The target is a colicin immunity protein from Deinococcus: MDDSLNRDQLIALVRQLLQADVHDEDERGQILDTLQEQLLDPQLSDYIFWPDREMTAENIVDRARAYMPISLNWLPEQ

The starting nanobody, numbered sequentially along its chain, is: QVQLVESGGGSAQPGGSLRLSCAVSGSTDNLFTLGWFRQAPGKQRELVARIYSINGRINYADSVKGRFTISRDNGWNTVYLQSNSLKPEDSAVYYCNVKTFNNEEYTLDTYWGQGTQVTVSS

This is the structural model for those sequences.
């Protein structure tokens, strides 16, 4: 039930958002929410809705997966 | 490929209940959504209820909230719609709908059942 999506599945969802097809408003929102739960890059929506040069669904996913989520606020104490 | 077979349709009195079932077979490894749509004569097909397989979220049409309940078995082989407090305006053909990931094409594939008639007498 609660499973991570693999790279191919993430690409399929990003492609759905990029196609600019007429979609169910609830489904479009759920696709974006699903992506944001799986890909922690805070710029993910920018990649999708304001793509810079030749951003493909594959490139967007690979860039978002490479994001380093480490924050100075929670670094372990030594 | 996915095959969908609906059952459980029929006639009911206002205030009555029906339980619809959809048997899902074939390549079910890559399910994204499972749900029910309906179409009354002369109207557009509309969402009734949908489950997102990844997180289990459920989306209901406003017209059925509190009256209808969508569910599935643990293996995602059967999707149910428990339809309570039926009204004449619920009369329609109800279709099972499934979307799956297509990993080769990086797309979503959509599948529909043949439909099952629900008739609520006035």
């Amino acid at each position: 039930m609660d499973d991570s999506l693999n790279r191919d599945q993430l690409i399929a969802l990003v492609r759905q958002l990029l196609q600019a097809d007429v979609h169910d408003e609830d489904e479009r929102g759920q696709i974006l929410d699903t992506l944001q739960e799986q890909l922690l890059d805070p710029q993910l929506s920018d990649y999708i809705f304001w793509p810079d040069r030749e951003m493909t669904a594959e490139n967007i996913v690979d860039r978002a997966r490479a994001y380093m989520p480490i924050s100075l606020n929670w670094l372990p104490e030594q | 490929q996915v095959q969908l077979v609906e059952s459980g349709g029929g006639s009911a009195q206002p205030g009555g209940s029906l339980r619809l079932s959809c048997a899902v077979s074939g390549s079910t490894d890559n399910l994204f959504t499972l749900g029910w749509f309906r179409q009354a004569p002369g109207k557009q097909r509309e969402l009734v209820a949908r489950i997102y397989s990844i997180n289990g979220r459920i989306n209901y049409a406003d017209s059925v909230k509190g009256r209808f309940t969508i569910s599935r078995d643990n293996g995602w082989n059967t999707v149910y719609l428990q339809s309570n407090s039926l009204k004449p305006e619920d009369s329609a053909v109800y279709y099972c709908n499934v979307k799956t990931f297509n990993n080769e094409e990086y797309t979503l594939d959509t599948y529909w059942g043949q439909g099952t008639q629900v008739t609520v007498s006035s």

All structures and outcomes below are computed predictions, unverified by measurement.

## Variant 1

The F32V, K99H variant is predicted to be strongly detrimental against the starting design, our initial reference. The binder's Phe32 (CDR1) rests on target Leu13 and Ile31, while its Lys99 (CDR3) forms a salt bridge with Glu27. The variant has no reliable pose, perhaps because valine covers less hydrophobic surface and histidine is mostly uncharged.

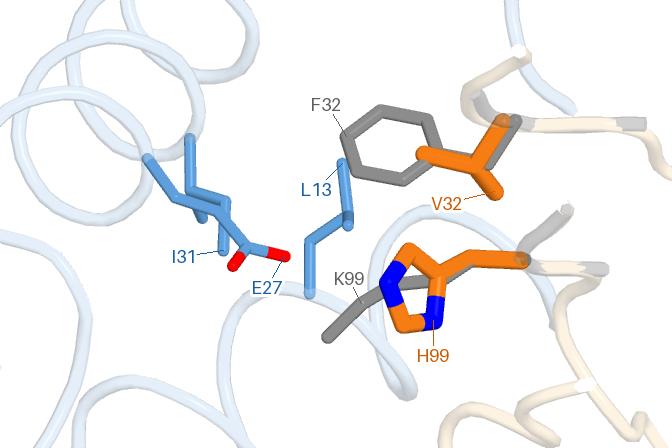
F32V and K99H overlaid on the reference pose near Leu13, Glu27 and Ile31, with old side chains gray, new ones orange and target residues blue. The close-ups each come from a single predicted structure, whose polar contacts are dashed; the description keeps to bonds found in a majority of the models.

## Variant 2

After F32K and Y52K, the binder is expected to hold the target far more loosely than the reference does. No dependable pose emerges. Lysines replace the rings lying against target Leu13 and Ile31 and, from CDR2, Gln30. Charge probably suits the hydrophobic pair poorly, though either mutation could be responsible.

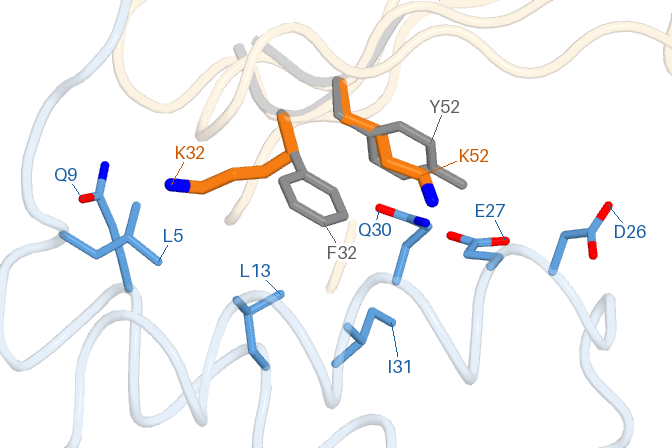
F32K and Y52K on the reference pose near target Leu13, Gln30 and Ile31.

## Variant 3

With F32R, S53T, R57Y and N103S, the target is predicted to find a much looser partner. Its placement is uncertain. Besides losing Phe32, the binder gives up Arg57 (CDR2), which hydrogen-bonds to target Gln30 and pairs with Asp33 and Glu37. Tyrosine cannot supply that charge. The replaced Ser53 and Asn103 only graze the target.

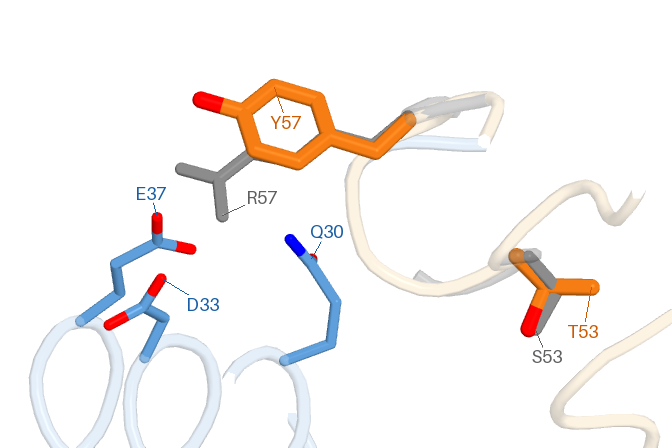
R57Y and S53T on the reference pose near target Gln30, Asp33 and Glu37.

## Variant 4

Here R50H, S53T, F101L and Y106D sharply lower predicted binding. In the reference, Arg50 (CDR2) pairs with target Asp24. In CDR3, Phe101 covers target Leu5, Gln9, Ala12 and Leu13, and Tyr106 lies along Asp8, Ile11 and Arg15. The variant's pose is unresolved, but a weaker charge pair, reduced packing and an acid beside Asp8 are plausible costs.

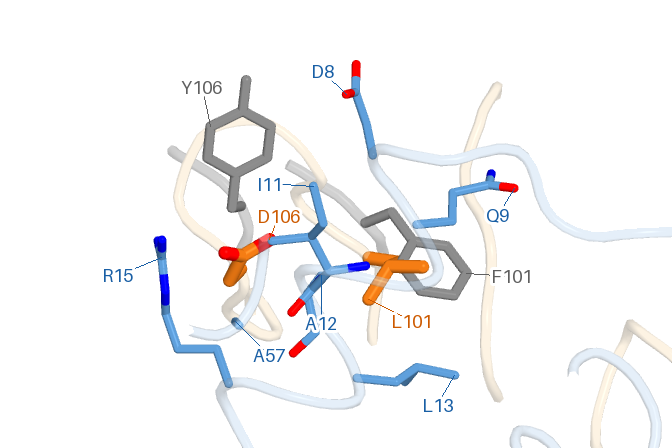
Y106D and F101L on the reference pose near target Asp8, Ile11, Leu13 and Arg15.

## Variant 5

Under R50H, Y52P, F101L and L108W, the modelled interaction is heavily disfavoured. Again no trustworthy pose forms. Proline may distort CDR2, and tryptophan may crowd the spot where CDR3's Leu108 meets target Leu13 and Gln16. R50H and F101L recur from variant 4, leaving both suspect.

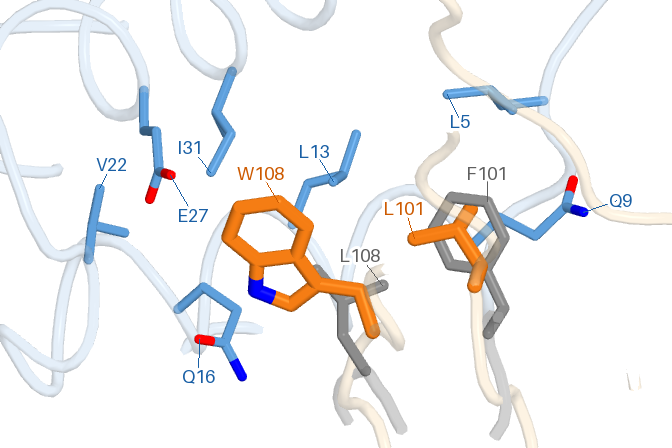
F101L and L108W near target Leu5, Leu13 and Gln16.

## Variant 6

The N30R, R50K variant is predicted to be beneficial. In CDR1, Asn30 only brushes target Gln9, whereas the longer arginine hydrogen-bonds to it and to the Ser4 backbone, and lies against Leu5. Lys50 pairs with target Glu27 as well as Asp24. Nearby, binder Tyr52 gains a hydrogen bond to Asp26, and Arg57 trades Asp33 for Asp26. The mutations' shares cannot be separated, and this becomes the reference.

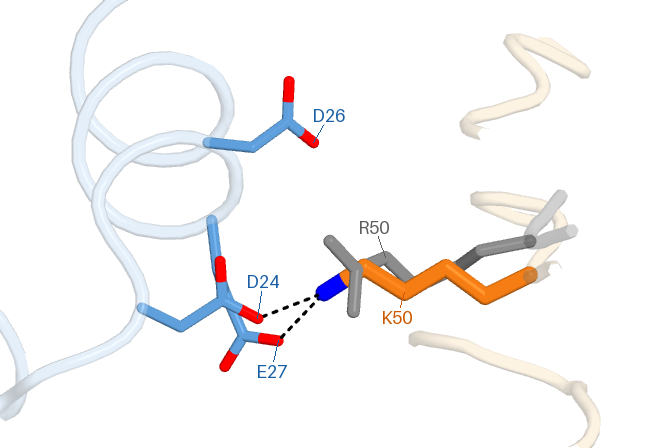
R50K beside target Asp24, Asp26 and Glu27.

## Variant 7

After Y106R, the binder is expected to grip the target more tightly than the reference does. Arginine keeps tyrosine's packing against target Asp8 and Ile11 and the backbone hydrogen bond to Arg15, while adding salt bridges to Asp8 and Glu58. These apparently outweigh the like charge of nearby target Arg7. Binder Asn103 also gains a hydrogen bond to Gln9. The mutation is carried forward.

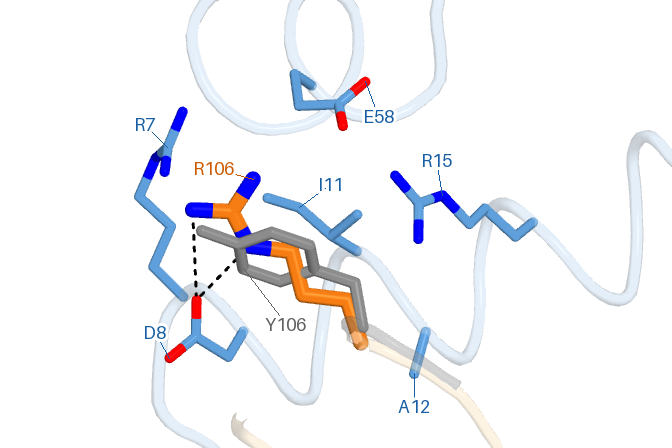
Y106R among target Arg7, Asp8, Ile11, Arg15 and Glu58.

## Variant 8

With T107S, the target should find an essentially unchanged partner in the model. Either residue at this CDR3 position only skims target Ala12, so threonine's methyl group seems dispensable. The reference stays.

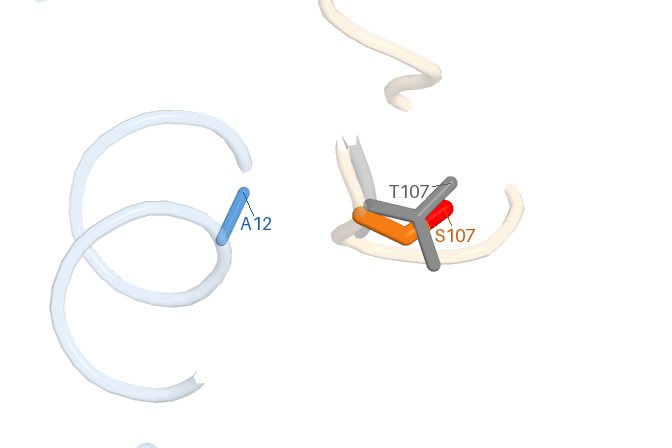
T107S beside target Ala12.

## Variant 9

Here R30Y, F32D, I54V and L108N greatly reduce predicted binding. No credible pose remains. The binder gives up Arg30 and shrinks Ile54 (CDR2), both neighbours of target Leu5, and turns two hydrophobic partners of Leu13 polar. Asp32 would also face the like charge of target Glu27. Every variant replacing Phe32 fares badly, though none changes it alone.

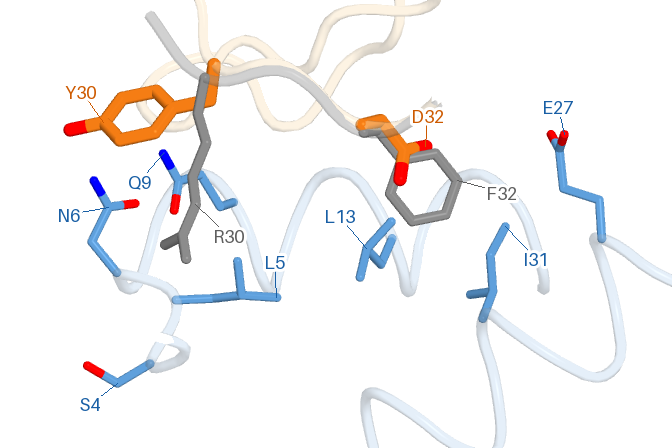
R30Y and F32D on the reference pose near target Ser4, Leu5, Leu13 and Glu27.

## Variant 10

Under I54V alone, the modelled interaction is about the same. Isoleucine's packing against target Leu5 gives way to glancing contacts with Asp3, Leu5, Thr34 and Gln38. This trimming seems unlikely to explain variant 9, and the reference keeps Ile54.

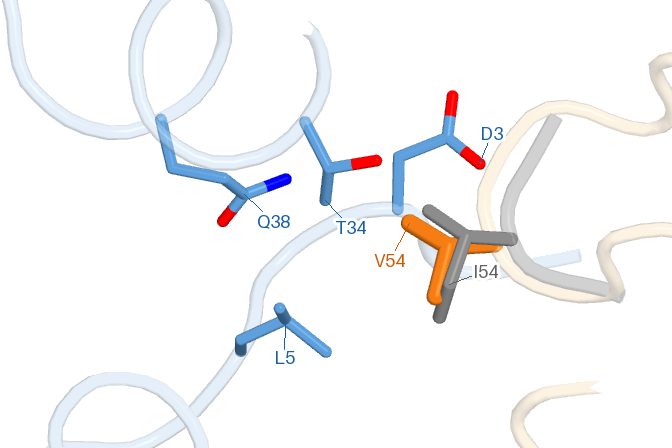
I54V near target Asp3, Leu5, Thr34 and Gln38.

## Variant 11

The L34M variant is predicted to be inconsequential. Neither side chain at this CDR1 position makes lasting contact with the target, and the reference is unchanged.

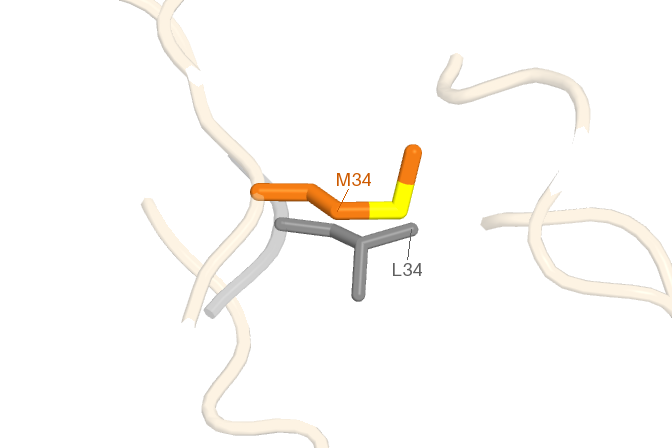
L34M, with no target residue close enough to draw.

## Variant 12

After N59S, the binder is expected to hold on about as tightly as the reference does. In CDR2, serine loses asparagine's packing against target Asp26 but keeps the hydrogen bond, so the extra bulk appears unimportant. Asn59 stays.

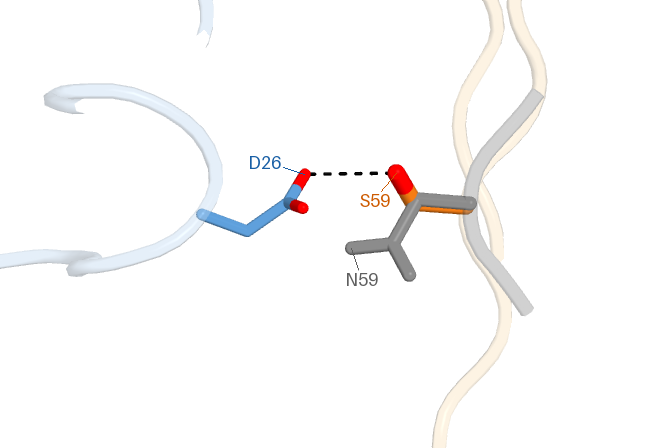
N59S beside target Asp26.

## Variant 13

With R30N, T33S, L34A and K50R, the target is predicted to find an equivalent partner. Asn30 hydrogen-bonds to target Gln9 instead of reaching Ser4 and Leu5, and Arg50 pairs with Asp24 and Asp26 instead of Asp24 and Glu27. Binder positions 33 and 34 hardly engage. Asn103 loses its bond to Gln9, and Leu108 its contact with Leu13. The contacts do not explain why undoing variant 6 costs so little here. The reference stands.

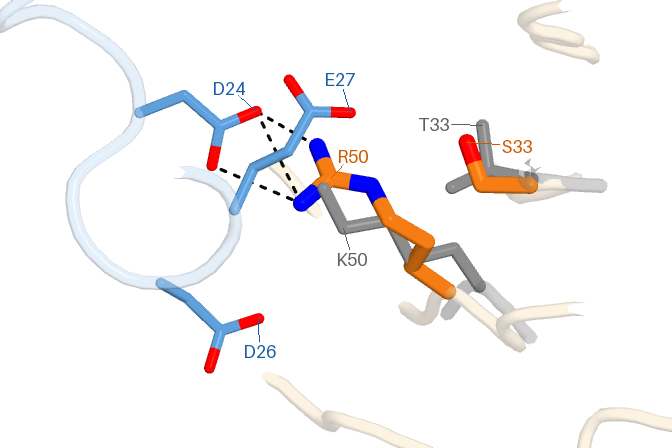
K50R and T33S near target Asp24, Asp26 and Glu27.

## Variant 14

Here R30K keeps predicted binding steady. Lysine preserves the contacts with target Ser4 and Leu5 and adds a salt bridge and hydrogen bond to Asp2. The additions bring no clear gain, perhaps because the target's N-terminal loop is exposed and mobile. Arg30 remains.

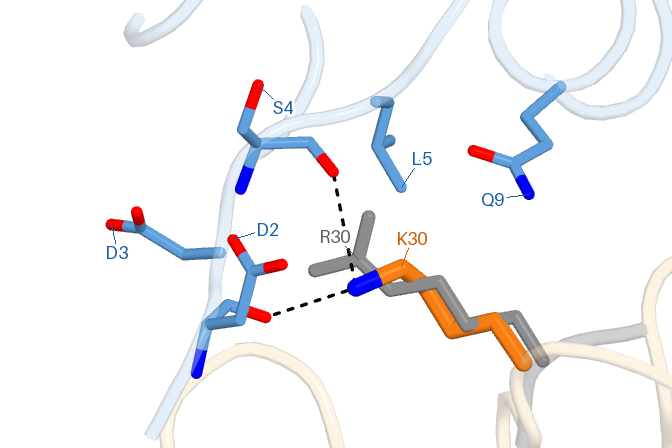
R30K near target Asp2, Ser4 and Leu5.

## Variant 15

Under R30N, T33S, K50R and R106Y, the modelled interaction is strongly disfavoured. Asn30 scarcely reaches target Gln9, and Tyr106 restores packing against Arg15 but forfeits the salt bridges to Asp8 and Glu58. Variant 13 tolerates the first three mutations, albeit alongside L34A. Together with variant 7, that points to the loss of Arg106 as the main cost.

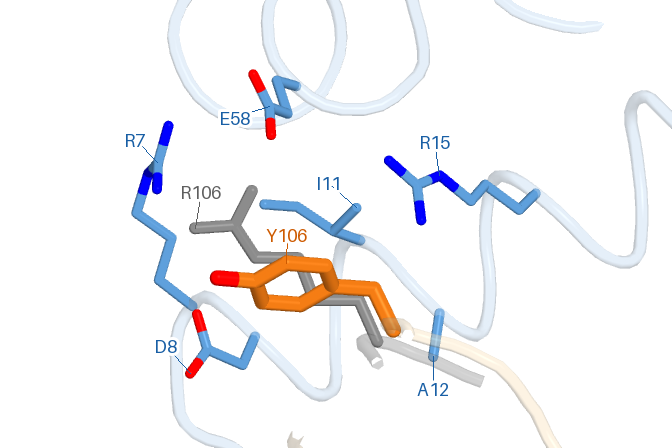
R106Y near target Asp8, Ile11, Arg15 and Glu58.

## Variant 16

The K50R, Y52W, R106P, T107G variant is predicted to be detrimental. Pro106 contacts target Asp8, Ile11 and Ala12 and retains the backbone bond to Arg15, but forms no salt bridges. Arg50 keeps its pairing with Asp24 only, and binder positions 52 and 59 lose their hydrogen bonds to Asp26. Gly107 still just grazes Ala12. The missing charge at 106 is a likely contributor, though not isolated.

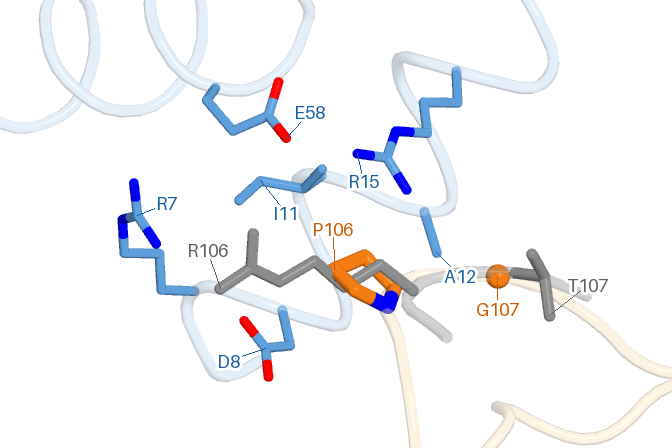
R106P and T107G near target Asp8, Ile11, Ala12 and Glu58.

## Variant 17

After T28I, K50R, Y52F and N55Y, the binder is expected to hold the target more tightly than the reference does. In CDR2, Asn55 only skims target Gln30, whereas tyrosine lies against Asp3, Thr34 and Glu37, hydrogen-bonds to Gln38 and makes a backbone hydrogen bond with Asp3. Neighbouring Ile54 gains contact with Thr34.

Phe52 keeps a ring against target Glu27 and Gln30, Arg50 pairs with Asp24, and Ile28 (CDR1) stays off the interface. The hydrogen bonds from positions 52 and 59 to Asp26 disappear, as in variant 16, so they seem expendable. Tyr55 is the most plausible source of the gain, but is never tested alone. All four mutations enter the reference.

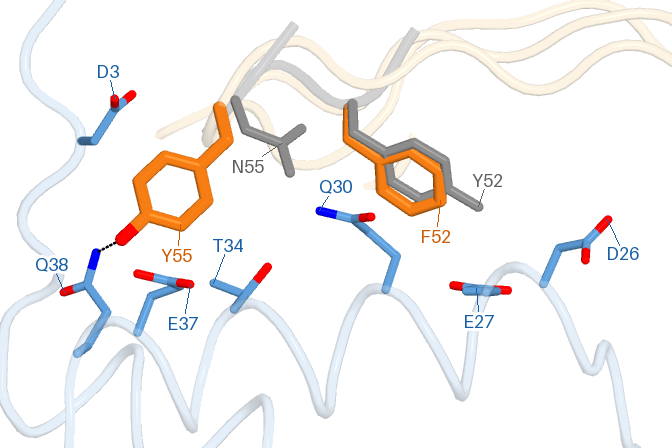
Y52F and N55Y near target Asp3, Glu27, Gln30, Thr34, Glu37 and Gln38.

## Variant 18

With I54Q and R106W, the target is predicted to find a looser partner. Gln54 keeps the contacts with target Asp3, Leu5 and Thr34. Trp106 lies against Asp8, Ile11 and Glu58 and hydrogen-bonds to Asp8, but has no charge to pair with the acids. Binder Arg30 also loses its hydrogen bonds to Asp2, Ser4 and Gln9. Neither mutation is isolated, yet the result again suggests that bulk cannot replace charge at 106.

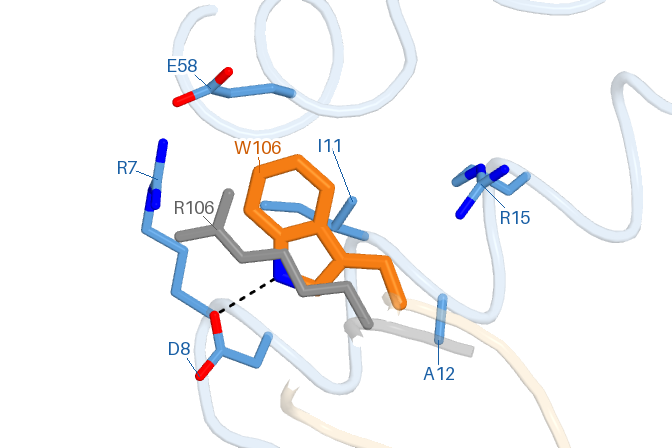
R106W near target Asp8, Ile11 and Glu58.

## The resulting design

Variant 17 is the best overall, with a confidently modelled interface and predicted binding far better than the start. It carries T28I, N30R, Y52F, N55Y and Y106R, with position 50 back to arginine.

Its sequence is: QVQLVESGGGSAQPGGSLRLSCAVSGSIDRLFTLGWFRQAPGKQRELVARIFSIYGRINYADSVKGRFTISRDNGWNTVYLQSNSLKPEDSAVYYCNVKTFNNEERTLDTYWGQGTQVTVSS

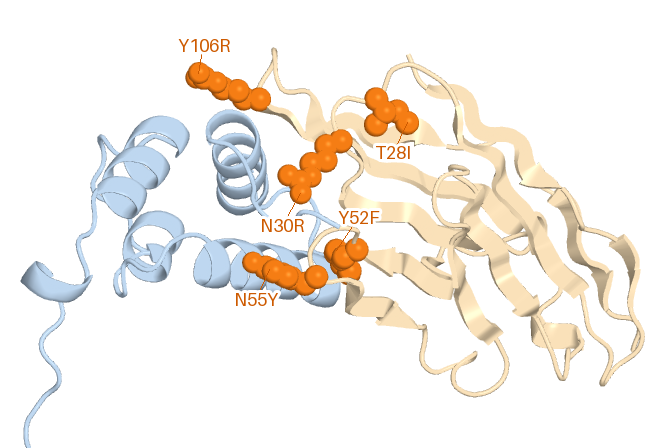
The final complex, with the target pale blue, the binder pale orange and side chains that differ from the start as orange spheres.

The predictions favour a hydrophobic centre flanked by positive charges. In the centre, binder Phe32, Phe101 and Leu108 converge on target Leu13. Around it, Arg106 meets target Asp8 and Glu58, arginine or lysine at 50 meets Asp24, Lys99 meets Glu27, and Arg57 meets Asp33. Arg106 has the firmest support, since it improves the design on its own.

The models also favour an aromatic ring at binder position 52 against target Glu27 and Gln30, and tyrosine at 55 reaching Asp3, Thr34, Glu37 and Gln38. Arginine or lysine at 30 suits the target's N-terminal loop, though it appears optional with Arg106 present. Positions 34, 54, 59 and 107 accept conservative changes without predicted gain.

The predictions argue against neutral or acidic residues at 106. They also discourage shrinking or charging the hydrophobic centre and removing the basic residues around it, although that evidence comes only from combined mutations.